Student: The target here is a winged helix-turn-helix transcriptional regulator from Spirochaetales, or possibly one domain of it. The binder is a 63-residue minibinder.
Target sequence: MSRNTPHIVLTLKILTNLFSRKLEEGIRKEVGNPITPAQAQILSFFGRTKRVSIPQREIQKEFGIRGSTAANILRLMEKNNLISRSPRATDARQNMVTLTETSQELCKQHLAFFQEFEQTLQSDLSEEELKQFFAITEKLKKNLE
Starting binder sequence: SISIFGKFLLASKKGAELALTIVFYIDWKIAESDDDDDEEVKKLRKEARELAKEARKVLRENQ

Predicted structure:
């Protein structure tokens, strides 16, 4: 075997640190007004469910099990025009939470940044190198299960 | 289970915050696809949910 083969663990640690630094810097510079971790959790729920309007009770239930702050985050997001709240058509005592155009544009900016970042990572890699990289990472994942 | 990159990312508060932003990207990237039955999409969705769960735990413990 190669006497100078680098350690996989060290290489992955170095790459993770570089990814973290470059992602954080790039989001701050390219997105302009990045989403907070709290906003990301709620916006993730809309993305994951493929819904643009969700009952407030459902959002609070999703995050109430994980913490008591979801209602406060929604209030701040509404104040900042990232969501709007309106009475539910079938029961006016319940509110629907709807993504605004502002938040949809913010999501598009993040998505575009991540897509460009991925393209940059792959820019000097051949199709064969990419195929080998993903095959190797699958083997590593299996060894860690 | 969490990927090896996820484990390294979750070693710090900043890394956990970034993980939530990465999960946000993954969730919205999957939303562009109409192929919910794709096994690779299902796997990625599961991995993203696990990463977000662990990231929230790290952030609660570091308040």
């Amino acid at each position: 075997m190669s006497r100078n083969t680098p350690h996989i663990v060290l290489t992955l640690k170095i790459l993770t640190n570089l990814f973290s630094r470059k992602l954080e810097e790039g989001i701050r510079k390219e997105v302009g007004n990045p989403i907070t971790p709290a906003q990301a959790q709620i916006l993730s729920f809309f993305g994951r469910t493929k819904r643009v309007s969700i009952p407030q009770r459902e959002i609070q239930k999703e995050f109430g099990i994980r913490g008591s702050t979801a209602a406060n985050i929604l209030r701040l997001m509404e104040k900042n025009n990232l969501i709007s709240r309106s009475p539910r058509a079938t029961d006016a005592r319940q509110n629907m939470v709807t993504l605004t155009e502002t938040s949809q544009e913010l999501c598009k900016q993040h998505l575009a940044f991540f897509q460009e970042f991925e393209q940059t990572l792959q820019s000097d890699l051949s199709e064969e190198e990419l195929k080998q990289f993903f095959a190797i990472t699958e083997k590593l994942k299996k060894n860690l299960e | 289970s969490i990927s090896i990159f996820g484990k390294f990312l979750l070693a710090s508060k900043k890394g956990a915050e970034l993980a939530l932003t990465i999960v946000f990207y993954i969730d919205w990237k999957i939303a562009e696809s109409d192929d919910d039955d794709d096994e690779e999409v299902k796997k990625l969705r599961k991995e993203a949910r696990e990463l977000a769960k662990e990231a929230r735990k790290v952030l609660r413990e570091n308040q």
Where does the binder sit?

Tutor: Mostly on a greasy surface built from the target's helices. The binder's helix 1 places I4, F5 and F8 near the target's L12 and F19. Its helix 2 runs through the middle, with F24 among I35, A40, L43, C107 and H110, W28 beside F46, G47, L99 and C107, and D27 facing R48. Helix 3 lies further out, near Q41 and R48. Structures and effects alike come from a structural model: they are likely, but no experiment has checked them.

Student: The first candidate is D27L/R49E, one substitution in helix 2 and one in helix 3. How does it do?

Tutor: It is computed to be unfavorable, so the start remains the running best. D27 forms a salt bridge with the target's R48, while R49 sits close to that same arginine with a like charge. The model settles on no clear placement for the new side chains. Leucine cannot pair with R48, which may be the cost, but the two substitutions can't be separated.

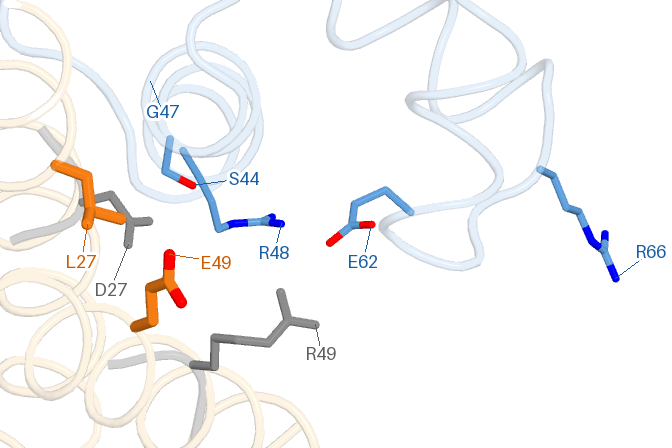
Close-up of D27L/R49E, with old side chains gray, new ones orange and the target's S44, G47, R48, E62 and R66 blue. Throughout, dashed lines are the polar contacts of just the one model drawn; the description keeps to bonds found in a majority of the models.

Student: Next is D27L/W28H, two neighbors in helix 2.

Tutor: Computed binding goes down by a large margin, and the start is kept. W28's side chain hydrogen-bonds to the backbone of the target's L43 and lies against F46, G47, L99 and C107. Histidine is smaller and more polar, so it probably covers that greasy patch less well. D27L is present too, so the blame is shared, and the variant's own pose is unclear.

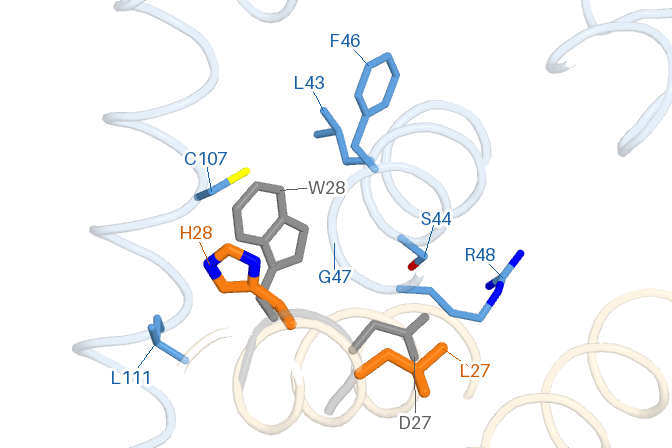
Close-up of D27L/W28H, laid onto the earlier design's pose, with the target's L43, S44, F46, G47, R48, C107 and L111.

Student: What about W28F/A31L, also in helix 2?

Tutor: This pair is predicted to weaken binding, and the start stays. Phenylalanine is still aromatic, but it is smaller than tryptophan and can't form the hydrogen bond to L43's backbone. A31 has only light contact with the target's G47 and K50, and leucine is bulkier there. Either change could be responsible, since the new placement is uncertain.

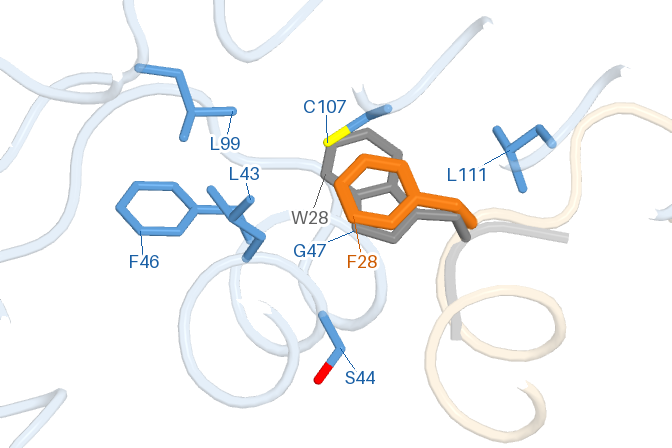
Close-up of W28F, from the candidate W28F/A31L, with the target's L43, S44, F46, G47, L99, C107 and L111.

Student: I30D puts a negative charge further along helix 2.

Tutor: It is computed to be neutral, and the start is retained. I30 only grazes the target's K50, and so does the aspartate. The charges are opposite, yet no salt bridge appears in the model, which may be why nothing is gained.

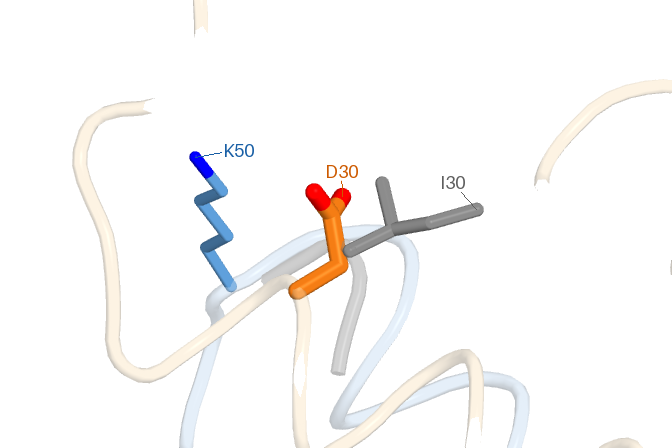
Close-up of I30D with the target's K50.

Student: Then Y25G/E32K, again in helix 2.

Tutor: Predicted binding hardly moves, and the start is kept. Y25 rests on the target's L111 and F114, and glycine, having no side chain, keeps only slight contact with them. At position 32, lysine still lies against L111, as glutamate did. Elsewhere T21 gains contact with I27, while F24 loses its backbone hydrogen bond to S44. Small gains and losses may be canceling out.

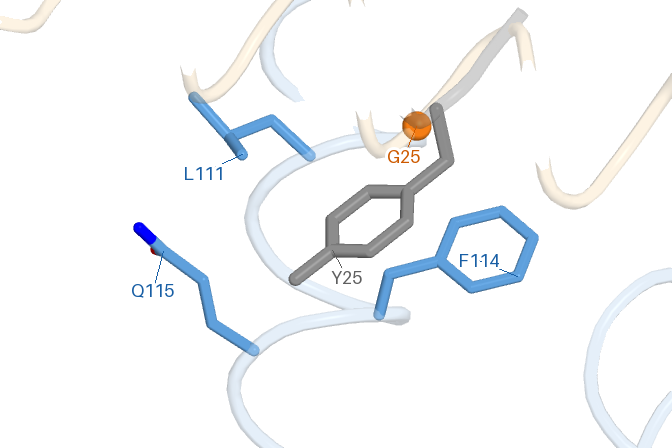
Close-up of Y25G, from the candidate Y25G/E32K, with the target's L111, F114 and Q115.

Student: R56T shortens a side chain in helix 3.

Tutor: This one is also computed to make little difference, so the start carries on. R56 lies against the target's Q41, and threonine hydrogen-bonds to that same residue. One polar contact seems to stand in for another. W28 also picks up contact with L111, with no visible benefit overall.

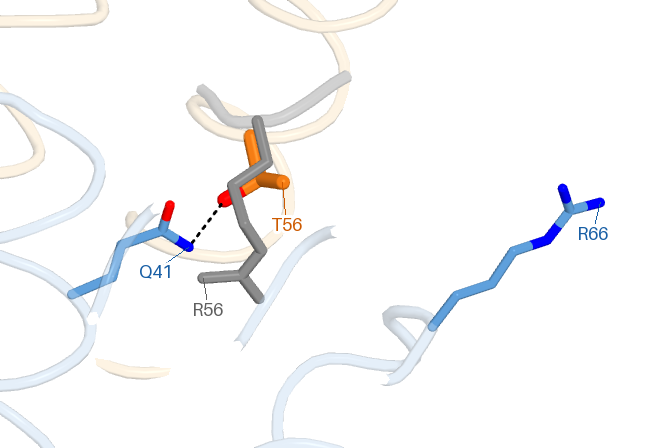
Close-up of R56T with the target's Q41 and R66.

Student: D27F tests position 27 alone.

Tutor: It is computed to be strongly unfavorable, and the start stays. With no second substitution, the loss belongs to this position. D27 touches the target's S44 and R48 and pairs with R48's charge. An uncharged ring can't make that pairing, a reason that would suit leucine as well. The model finds no clear pose for the phenylalanine.

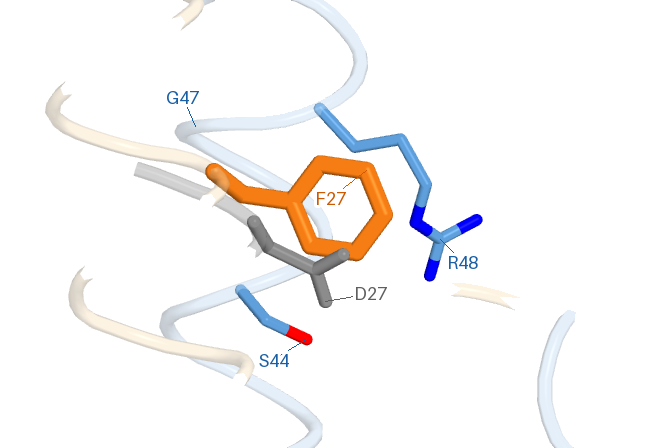
Close-up of D27F with the target's S44, G47 and R48.

Student: L9T/L18S makes two leucines smaller and more polar, in helices 1 and 2.

Tutor: Computed binding goes down, and the start is kept. L18 sits against the target's S20 and L23, while L9 only brushes T16 and S20. Serine offers little greasy surface to L23, so position 18 is the likelier culprit, though the pair doesn't prove it.

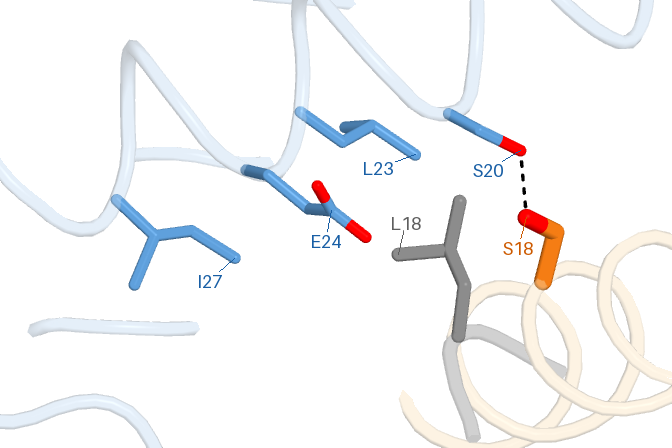
Close-up of L18S, from the candidate L9T/L18S, with the target's S20, L23, E24 and I27.

Student: W28D changes the tryptophan by itself.

Tutor: It is predicted to weaken binding severely, so the start is still the running best. Here the loss can be assigned to position 28. Aspartate is small and charged, a poor match for the greasy surface around the target's F46, L99 and C107. Histidine and phenylalanine, tried earlier in pairs, are also smaller than tryptophan.

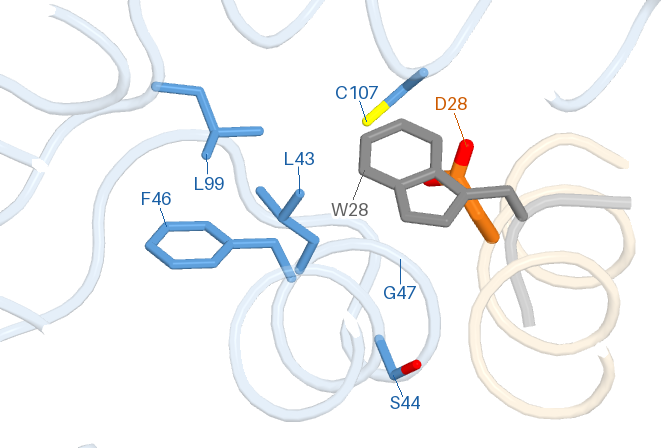
Close-up of W28D, laid onto the earlier design's pose, with the target's L43, S44, F46, G47, L99 and C107.

Student: K14R/F24W keeps the charge at 14 and enlarges the ring at 24, both in helix 2.

Tutor: It is computed to be favorable, and both substitutions carry forward into a new running best. W24 keeps F24's contacts with the target's I35, A40, L43, C107 and H110 and adds L106, though the backbone hydrogen bond to S44 goes. K14 had no steady contact, whereas R14 forms a salt bridge with E24, despite lying near the like-charged R28. The larger ring may fill the pocket better, but the credit is shared.

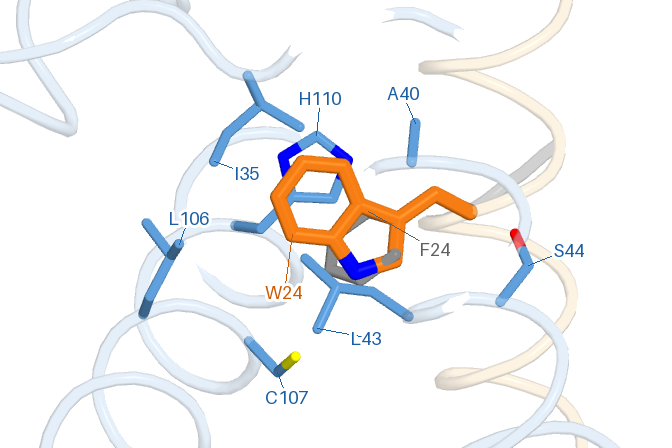
Close-up of F24W, from the candidate K14R/F24W, with the target's I35, A40, L43, S44, L106, C107 and H110.

Student: On that background, F5Y/F8R alters two helix 1 phenylalanines.

Tutor: Computed binding drops sharply, and the running best is unchanged. F5 lies on the target's F19, and F8 on L12, K13 and T16. Arginine brings a positive charge next to K13, which is positive too, and that may hurt. F5Y could also contribute, and the new pose is unclear.

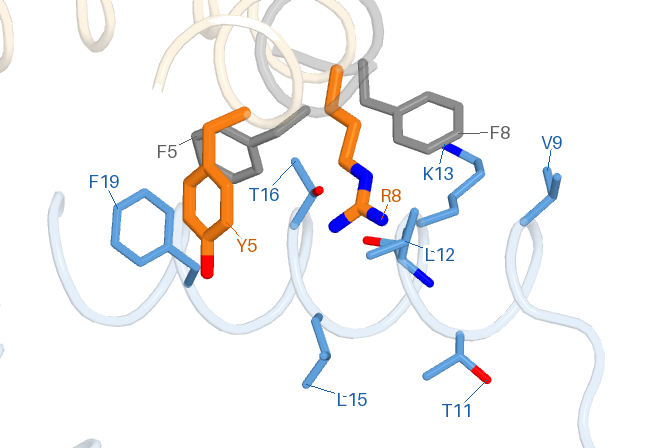
Close-up of F5Y/F8R, laid onto the earlier design's pose, with the target's V9, T11, L12, K13, L15, T16 and F19.

Student: L18F/L59R pairs a larger greasy side chain in helix 2 with a charged one in helix 3.

Tutor: The pair is computed to be strongly unfavorable and is dropped. L18 touches the target's S20, L23 and E24, and L59 lightly meets P37. Phenylalanine may be too bulky for its spot, but arginine could equally be at fault, and no settled placement helps to decide.

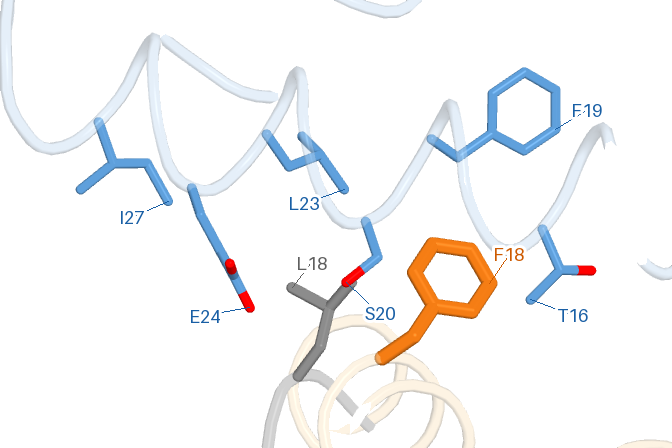
Close-up of L18F, from the candidate L18F/L59R, with the target's T16, F19, S20, L23, E24 and I27.

Student: F5E isolates position 5.

Tutor: It is predicted to weaken binding greatly, and the running best stays. F5 rests on the target's F19, ring against greasy ring. A negative charge has no evident partner there, which probably explains the loss.

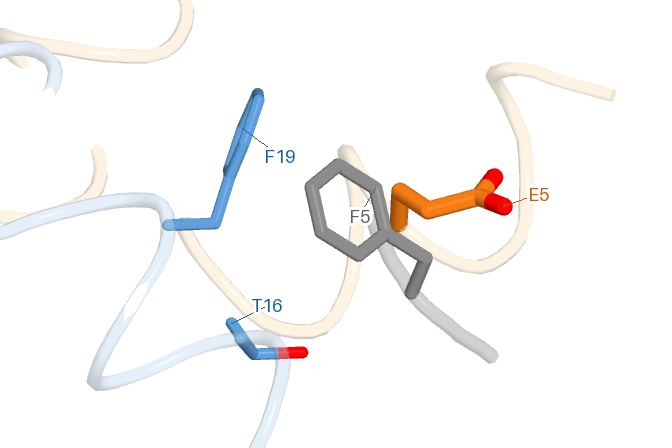
Close-up of F5E, laid onto the earlier design's pose, with the target's T16 and F19.

Student: T21H places an aromatic, polar side chain in the middle of helix 2.

Tutor: It is predicted to strengthen binding, so H21 joins the running best. Like threonine, it touches the target's I27 and F114, but the backbone hydrogen bond to H110 is no longer seen. The contacts alone don't explain the gain. Histidine's larger ring may simply cover more of that surface.

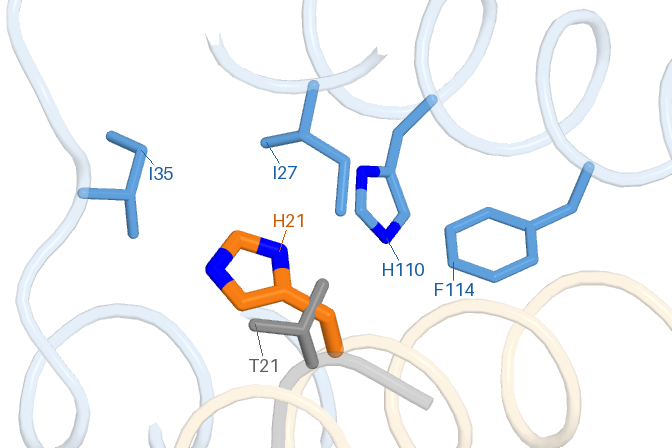
Close-up of T21H with the target's I27, I35, H110 and F114.

Student: F8L/L20I exchanges greasy side chains for other greasy ones, in helices 1 and 2.

Tutor: Computed binding goes up, and both substitutions are kept. L8 still meets the target's L12 and T16 but leaves K13. I20 keeps Q41 and trades P37 for A40. R56 loses a hydrogen bond to Q41, while R14 no longer crowds the like-charged R28, which may help. The gain belongs to the pair.

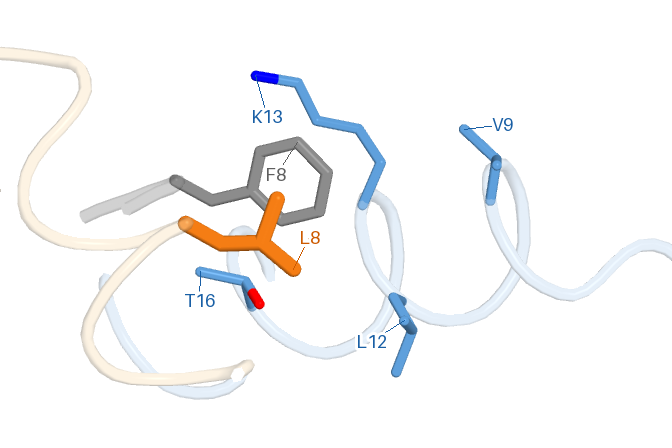
Close-up of F8L, from the candidate F8L/L20I, with the target's V9, L12, K13 and T16.

Student: And K7I/Y25A?

Tutor: It is computed to be about even, so the running best stands without it. Position 7 has no steady contact before or after. Y25 touches the target's L111, F114 and Q115, and alanine keeps the first two. That remaining greasy contact may be enough.

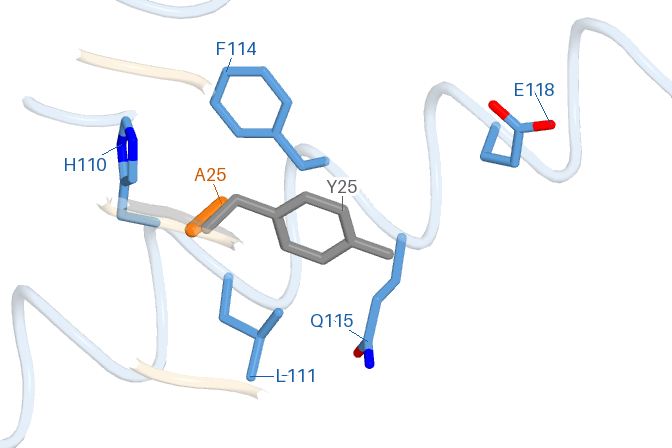
Close-up of Y25A, from the candidate K7I/Y25A, with the target's H110, L111, F114, Q115 and E118.

Student: Which design comes out best overall?

Tutor: The start plus K14R, F24W, T21H, F8L and L20I, which together are predicted to strengthen binding by a large margin.
Final binder sequence: SISIFGKLLLASKRGAELAIHIVWYIDWKIAESDDDDDEEVKKLRKEARELAKEARKVLRENQ

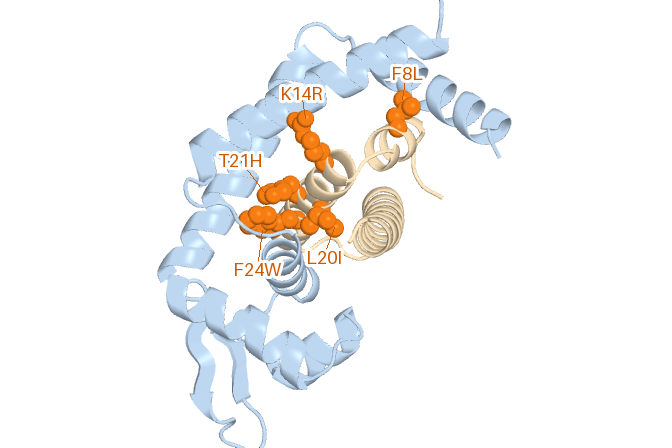
The whole final complex, target pale blue and binder pale orange, with the side chains that differ from the start as orange spheres.

Student: So what does this target want from a binder?

Tutor: The predictions favor a greasy, aromatic core with one well-placed negative charge. Position 28 wants tryptophan, against the target's F46, L99 and C107: aspartate alone fails badly, and histidine and phenylalanine fail in pairs. Position 27 wants aspartate facing R48, since phenylalanine alone costs a great deal and leucine appears only in losing pairs. Position 5 wants a greasy ring on F19 and should not carry a negative charge; tyrosine is unresolved.

Position 21 favors histidine over threonine. Tryptophan at 24, among L43, L106 and H110, looks favorable, but it arrived with K14R. Leucine at 8 and isoleucine at 20 also arrived together, and arginine at 8 is suspect. Leucine at 18, beside L23, seems best left alone, as both serine and phenylalanine sit in losing pairs.

Positions 25, 30 and 56 look tolerant, leaving room to adjust other properties. Above all, avoid putting charged or undersized side chains into the greasy center, or giving up the partner for R48.